# Nanobody design against a Spirochaetaceae acylphosphatase

A valine on a β-strand of acylphosphatase from a Spirochaetaceae bacterium offers both its backbone and its side chain to the CDR3 loop of a 125-residue nanobody. Every structure and binding effect here is computed rather than measured.

Target: MDEKPVKAFTATVTGRVQGVGFRFSTQRKAKELGLSGFVQNRMDGAVRVVAEGNPEALSLLATWLSKGPPGAFVRNVHIENHQPHGSYNGFTVEF

Starting nanobody: QVQLVESGGGSVQAGGSLRLSCAASGQISTIKLVGWFRQAPGKEREGVAALIPDLDIPYYADSVKGRFTVSLDNAKNTVYLQMNSLKPEDTALYYCAAARKAIINRIRESNFDYWGQGTQVTVSA

Predicted starting complex, target first:
Amino acid sequence: MDEKPVKAFTATVTGRVQGVGFRFSTQRKAKELGLSGFVQNRMDGAVRVVAEGNPEALSLLATWLSKGPPGAFVRNVHIENHQPHGSYNGFTVEF
Amino acid sequence: QVQLVESGGGSVQAGGSLRLSCAASGQISTIKLVGWFRQAPGKEREGVAALIPDLDIPYYADSVKGRFTVSLDNAKNTVYLQMNSLKPEDTALYYCAAARKAIINRIRESNFDYWGQGTQVTVSA
């Protein structure tokens, strides 16, 4: 079984996305997909998601972020790819 | 500067298939999102599909999901749109477009920086 290369992205999610359970729902989804990284609220009202893992799982997370949990209204999901840092232990909610 | 050249348009009967190509040249390393738009007569131009080349993450409009596939050949710097199970409603001028920012949940004209001239697709009943 060949392992696919590890990839990484940072997603900036804008809209009505704070105060609606977005971070905890993102953590749950990322754990289901086997991704590592973190999610945090930004002071400008966006949600920042840093994720690392196999490309198929990243694609599924990106698709999920476009919708978010019930109660969220997602305006834009801006994706920037970058080199994996490789040091995350699981997927955490950061404050 | 980036140049985009579409090809592969034509006429086909309903239920048929076509593959559109979009060759990119110039400063293509700055491109973070590629996409396809279409404009039917009397309609606004609408986003059809998009792809983040570096991550191979596709996005599709609901009207084409399951029928169209966007893909990239890095060796040829060419983006493809495979269109299967074509319907008369798919008749339109198809445009290739590219963007320097990858905004994936909305395929909006204003998010794209470079445009091709379009290739016609006509689907007869």

Numbering is sequential along each chain, not by an antibody scheme. The nanobody's CDR3 pairs backbone to backbone with target Val77, that valine, and with Ile79, while reaching a helix at Ala62 and Ser66. CDR2 lies over target Phe9, Ser59, Ile79 and Asn81. Mutations are always in the nanobody, and the residues they touch are the target's. Each candidate is built on the running best, initially the starting design.

## Leu55→Met + Ile103→Tyr

Leu55 in CDR2 rests on Phe9 and Asn81, and Ile103 in CDR3 on Asn76 and His78. Benchmarked against the running best, this variant ranks lower for predicted binding. Both keep their partners and methionine also reaches Lys7 and Leu58, so the contacts do not explain the drop.

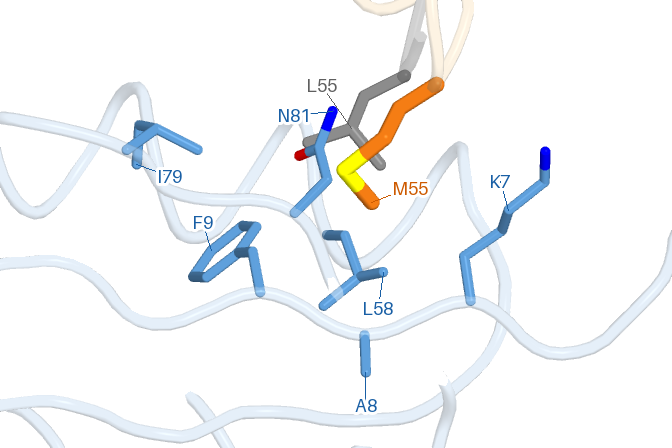
Leu55→Met near target Lys7, Phe9, Leu58 and Asn81, with the old side chain gray, the new one orange and target residues blue. In every panel, a dashed line is a polar contact in that particular model; the description keeps to bonds found in a majority of the models.

## Ile52→Phe + Ile103→His

Ile52 in CDR2 touches Ile79, and Ile103 lies across Asn76 and His78. In our computational screen, the pair is predicted to weaken binding sharply. No reliable complex emerges; rigid rings may fit poorly where branched aliphatic chains sat.

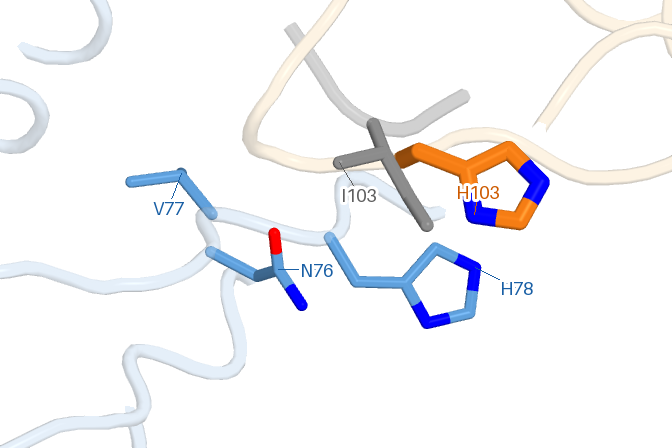
Ile103→His, overlaid on the earlier pose, beside target Asn76, Val77 and His78.

## Ile104→Tyr + Asn105→Phe

In CDR3, Ile104 contacts Ala62, Val77 and Ile79 and pairs with Val77's backbone. Asn105 touches Ser66, Asn76 and Val77 and hydrogen-bonds to the backbone of Arg75 and Val77. This candidate is expected to bind more loosely. Tyrosine gains a hydrogen bond to Thr63, but phenylalanine, though broadly packed, cannot replace the asparagine's hydrogen bonds, which is the likelier cost.

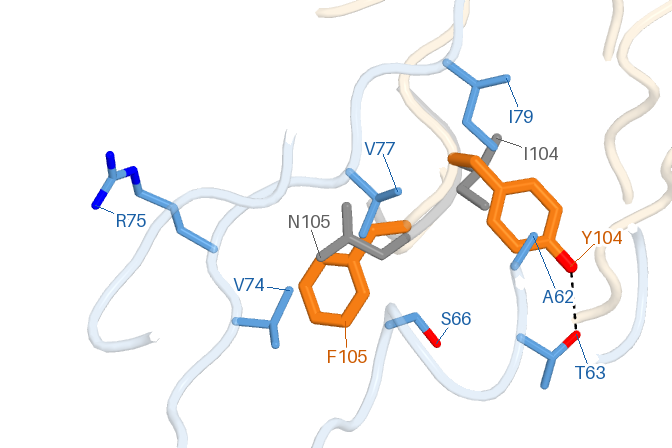
Ile104→Tyr + Asn105→Phe among target Ala62, Thr63, Ser66, Arg75 and Val77.

## Ile103→Val + Asn105→Lys

Ile103 covers Asn76 and His78, while Asn105 bonds to the strand's backbone. The bottom line is much poorer predicted binding. The placement is uncertain, but valine offers less surface and lysine lacks the amide that can both donate and accept hydrogen bonds.

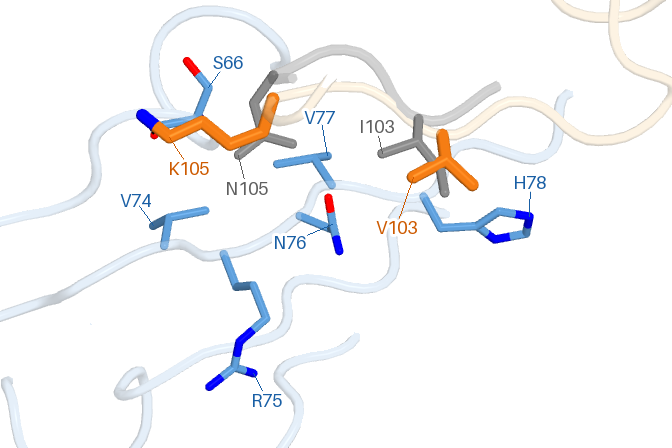
Ile103→Val + Asn105→Lys near target Arg75, Asn76, Val77 and His78.

## Lys101→Gln + Ile104→Leu

Lys101 in CDR3 only grazes His78, and Ile104 sits between helix and strand. Modeling suggests that the binder roughly retains its affinity. Leucine keeps Ala62, Ile79 and the backbone pairing but stops packing against Val77, while nanobody Ile57 picks up Ala62. Glutamine stays peripheral. A similarly sized hydrophobe seems acceptable at 104, and the running best stays.

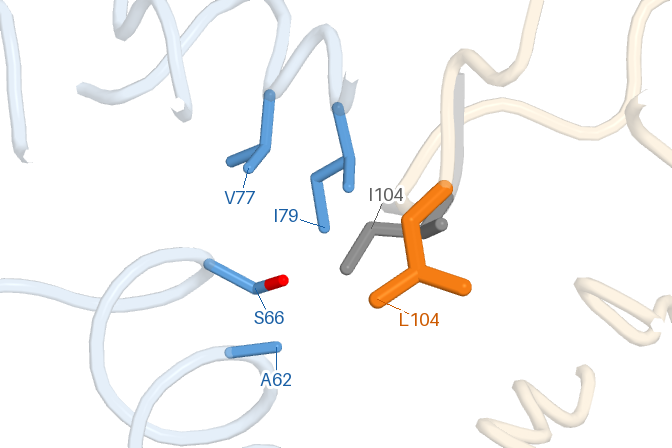
Ile104→Leu among target Ala62, Ser66, Val77 and Ile79.

## Ile57→His + Ala102→Lys

Ile57 in CDR2 leans on target Phe9 and Ser59, and Ala102 in CDR3 pairs with Ile79's backbone. Against the running best, the variant ranks far lower for predicted binding. It has no dependable pose. Histidine may be too polar beside Phe9, or lysine too long where the backbones meet.

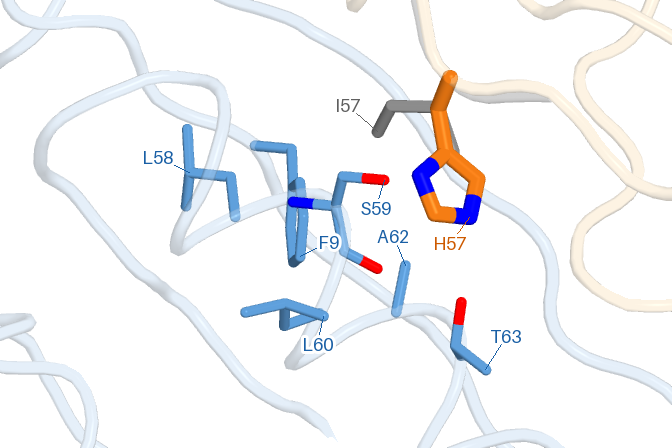
Ile57→His, overlaid on the earlier pose, near target Phe9, Leu58, Ser59 and Ala62.

## Leu55→Phe + Ala102→Tyr

Leu55 meets Phe9 and Asn81, and Ala102 lies along Ile79. Our screen predicts that this pair greatly weakens binding. The model cannot settle on a complex, perhaps because one or both rings crowd the interface.

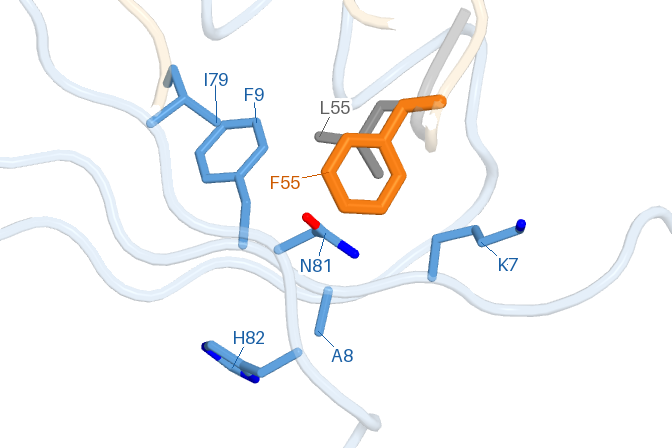
Leu55→Phe, overlaid on the earlier pose, near target Lys7, Phe9, Ile79 and Asn81.

## Asn105→Lys + Arg106→Lys

Asn105 and its CDR3 neighbor Arg106 both hydrogen-bond to Arg75's backbone, and Asn105 also to Val77's. The candidate is predicted to hold the target more loosely. Lys105 merely rests on Arg75 and Asn76, and Lys106 has no lasting contact. Losing the asparagine may loosen this whole stretch.

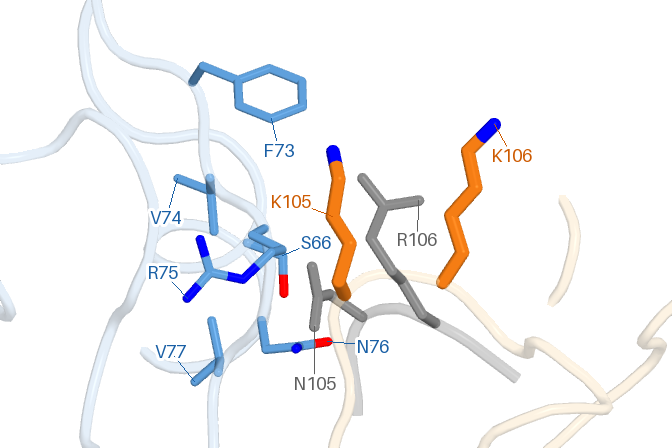
Asn105→Lys + Arg106→Lys near target Ser66, Arg75, Asn76 and Val77.

## Ala102→Ser + Arg106→Tyr

Ala102 and Arg106 bond to opposite ends of the strand, at Ile79 and Arg75. The net result is poorer predicted binding. With no trustworthy pose the cause is unclear, though tyrosine lacks arginine's flexible, positive reach toward the backbone.

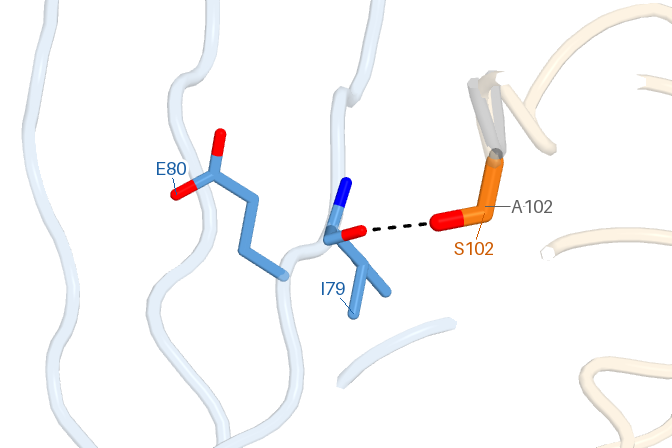
Ala102→Ser beside target Ile79 and Glu80.

## Ile57→Gln + Ile104→Tyr

Ile57 touches target Phe9 and Ser59, and Ile104 touches Ala62, Val77 and Ile79. Modeling suggests a large loss of affinity. The complex is unresolved. Tyr104 docked in an earlier candidate, so suspicion leans toward a polar glutamine beside Phe9.

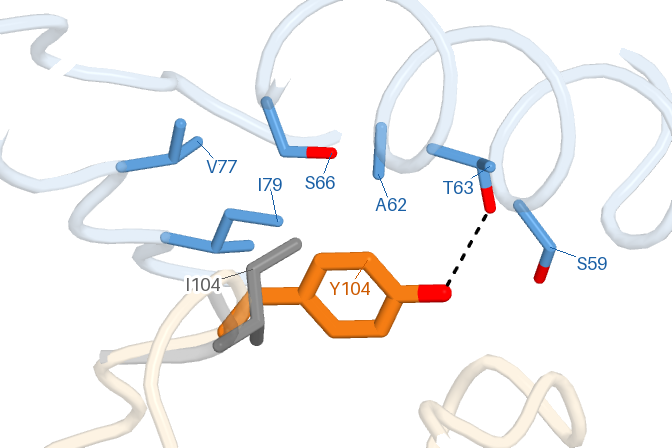
Ile104→Tyr among target Ala62, Thr63, Val77 and Ile79.

## Leu55→Ser + Ile104→Val

Leu55 covers Phe9 and Asn81, while Ile104 spans from Ala62 to the strand. Compared with the running best, the variant ranks lower for predicted binding. Serine hydrogen-bonds to Asn81 but leaves Phe9, and valine no longer reaches Ala62. The new bond apparently does not repay the lost hydrophobic packing.

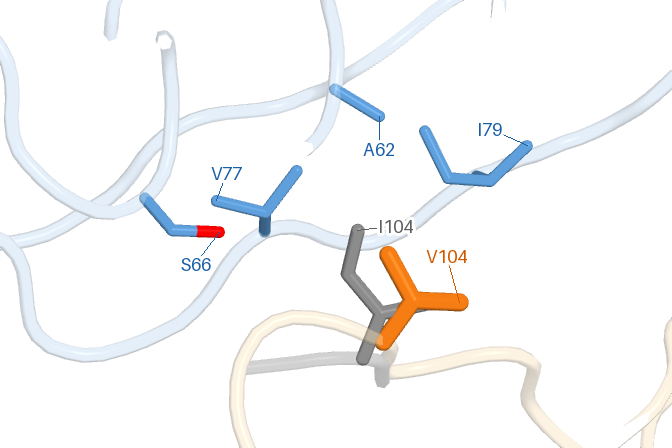
Ile104→Val among target Ala62, Ser66, Val77 and Ile79.

## Asp54→Asn + Ala102→Pro

Asp54 in CDR2 touches Asn81, and Ala102 makes its backbone bond with Ile79. In the screen, these mutations are predicted to weaken binding severely. No firm pose results. Proline has no backbone NH and restricts the chain's shape, so it plausibly disrupts strand pairing.

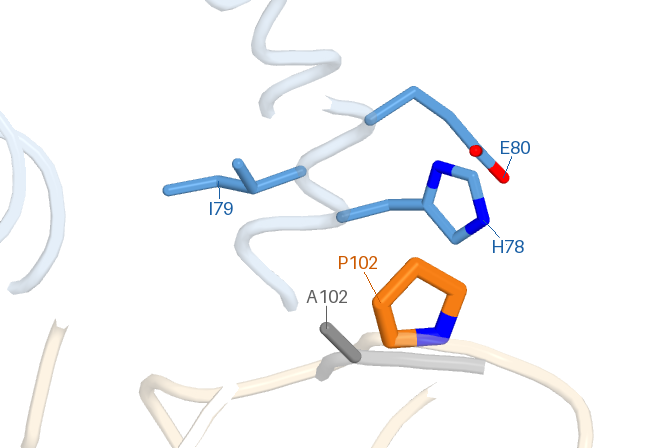
Ala102→Pro beside target His78, Ile79 and Glu80.

## Ile57→Asp + Ile104→Asp

These isoleucines cover target Phe9 and Ser59, and Ala62, Val77 and Ile79, respectively. The candidate is expected to bind far more loosely. It finds no convincing placement, probably because burying carboxylates against a largely nonpolar surface is costly.

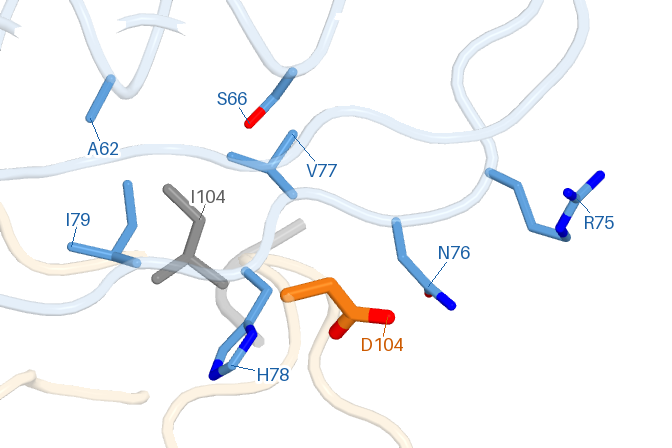
Ile104→Asp, overlaid on the earlier pose, near target Ala62, Ser66, Val77 and Ile79.

## Tyr59→Trp + Arg106→Lys

Nanobody Tyr59 in CDR2 has no persistent target contact, and Arg106 bonds to Arg75's backbone. The upshot is improved predicted binding, and both mutations enter the running best. With Asn105 present, Lys106 keeps the Arg75 bond. Trp59 stays off the target, so these contacts do not explain the gain.

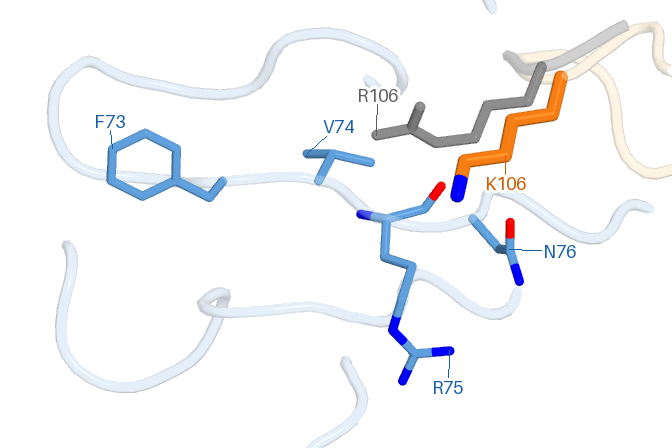
Arg106→Lys near target Phe73, Val74, Arg75 and Asn76.

## Leu55→Ala + Asn105→Arg

Leu55 lies on Phe9 and Asn81, and Asn105 bonds to Arg75 and Val77. Modeling suggests that the binder loses much of its affinity. No pose is reliable. Alanine is probably too short for Phe9, and arginine too long to mimic the asparagine.

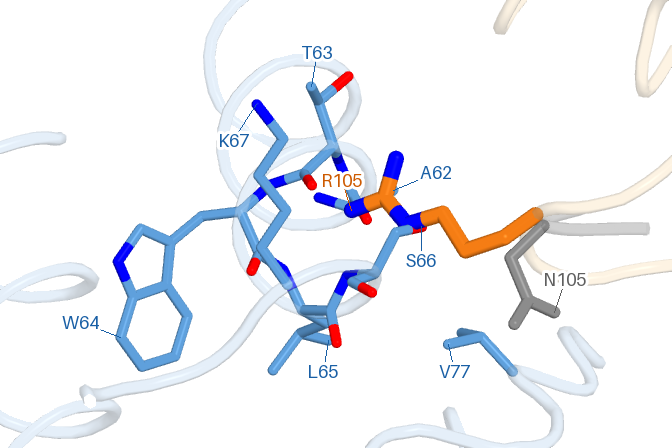
Asn105→Arg, overlaid on the earlier pose, near target Ala62, Thr63, Ser66 and Val77.

## Ile52→Leu + Lys101→Arg

Ile52 rests on Ile79, and Lys101 brushes His78. Benchmarked against the running best, the variant ranks about equally for predicted binding and is not kept. Arginine packs against and hydrogen-bonds to His78, but leucine nearly leaves Ile79, and nanobody Asp54 loses a hydrogen bond that it makes to Asn81 in the running best. These changes may cancel.

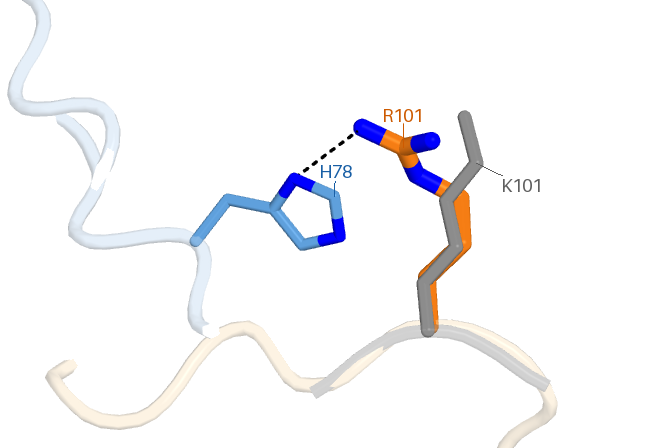
Lys101→Arg beside target His78.

## Leu55→Ile + Ala102→Leu

Leu55 contacts Phe9 and Asn81, and Ala102 now both pairs with and packs against Ile79. Our screen predicts much weaker binding. The pose is uncertain. Leucine may overfill position 102, although altered branching at 55 could also matter.

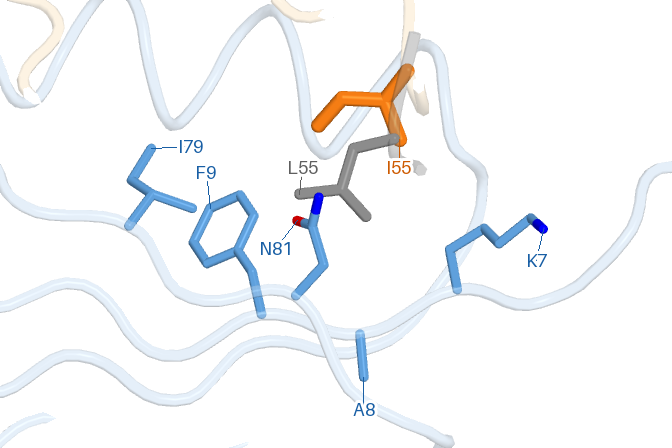
Leu55→Ile near target Lys7, Phe9, Ile79 and Asn81.

## Leu55→Asn + Asn105→Asp

Leu55 shields Phe9, while Asn105 bonds to the backbone of Arg75 and Val77. This candidate is predicted to bind far more loosely. No credible complex forms. Aspartate matches asparagine's shape but cannot donate a side-chain hydrogen bond, and a polar residue at 55 likely suits Phe9 poorly.

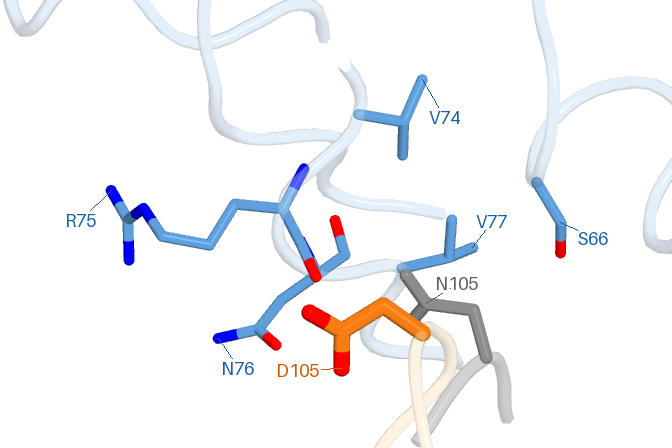
Asn105→Asp, overlaid on the earlier pose, near target Ser66, Arg75, Asn76 and Val77.

## Lys101→Tyr + Ile104→Trp

Lys101 skims His78, and Ile104 contacts Ala62, Val77 and Ile79. The bottom line is improved predicted binding, and this pair joins the running best. Tryptophan keeps the isoleucine's contacts and backbone pairing and adds a hydrogen bond to Thr63. Elsewhere, nanobody Ile57 reaches target Leu58, Pro58 makes a backbone hydrogen bond to target Ser59, and Lys106 bonds to Asn76. Tyr101 remains marginal, so a large ring bridging strand and helix is the likelier cause, though neither mutation is tested alone.

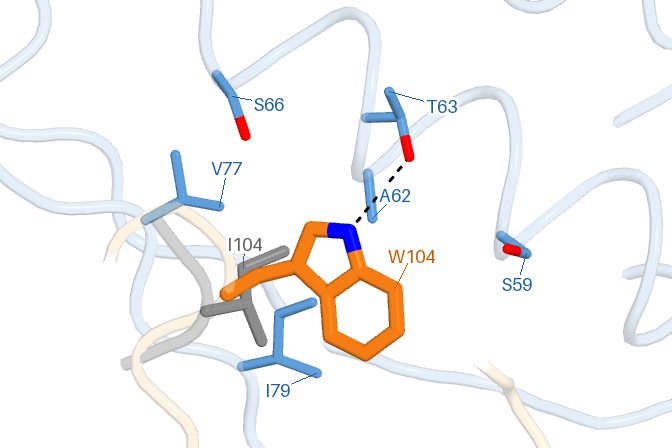
Ile104→Trp among target Ala62, Thr63, Val77 and Ile79.

## The resulting design

The overall best carries Tyr59→Trp + Lys101→Tyr + Ile104→Trp + Arg106→Lys. Its predicted binding is far better than the starting design's, and its modeled interface is confident.

Sequence: QVQLVESGGGSVQAGGSLRLSCAASGQISTIKLVGWFRQAPGKEREGVAALIPDLDIPWYADSVKGRFTVSLDNAKNTVYLQMNSLKPEDTALYYCAAARYAIWNKIRESNFDYWGQGTQVTVSA

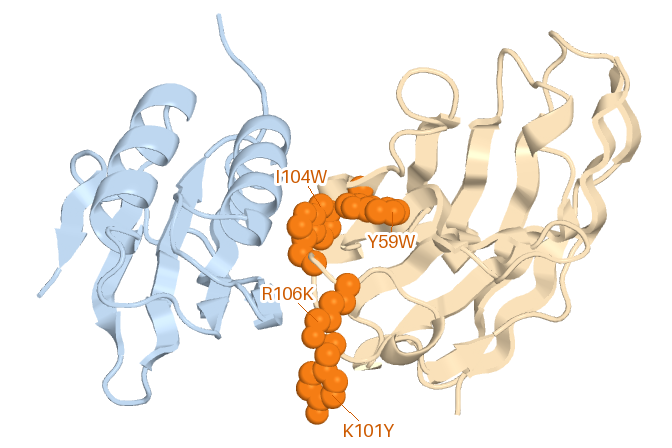
The whole complex, with the target pale blue, the nanobody pale orange and side chains that differ from the start as orange spheres.

## What the target wants

The predictions favor a CDR3 that pairs with the target strand at Val77 and Ile79, with preferences inferred from paired mutations. On the nanobody, they favor a small alanine at 102, isoleucine at 103 over Asn76 and His78, and a large hydrophobe at 104, best of all a tryptophan that also bonds to Thr63. Asparagine at 105 and a flexible positive residue at 106 secure the Arg75 end. Position 101 appears tolerant.

In CDR2, they favor Ile52 against target Ile79, Asp54 beside Asn81, and Leu55 and Ile57 over Phe9. Avoid polar or charged residues on that patch, a shortened or acidic side chain at 104, and bulk or proline at 102. Every candidate that replaces Leu55, Ile57, Ala102, Ile103 or Asn105 has poorer predicted binding.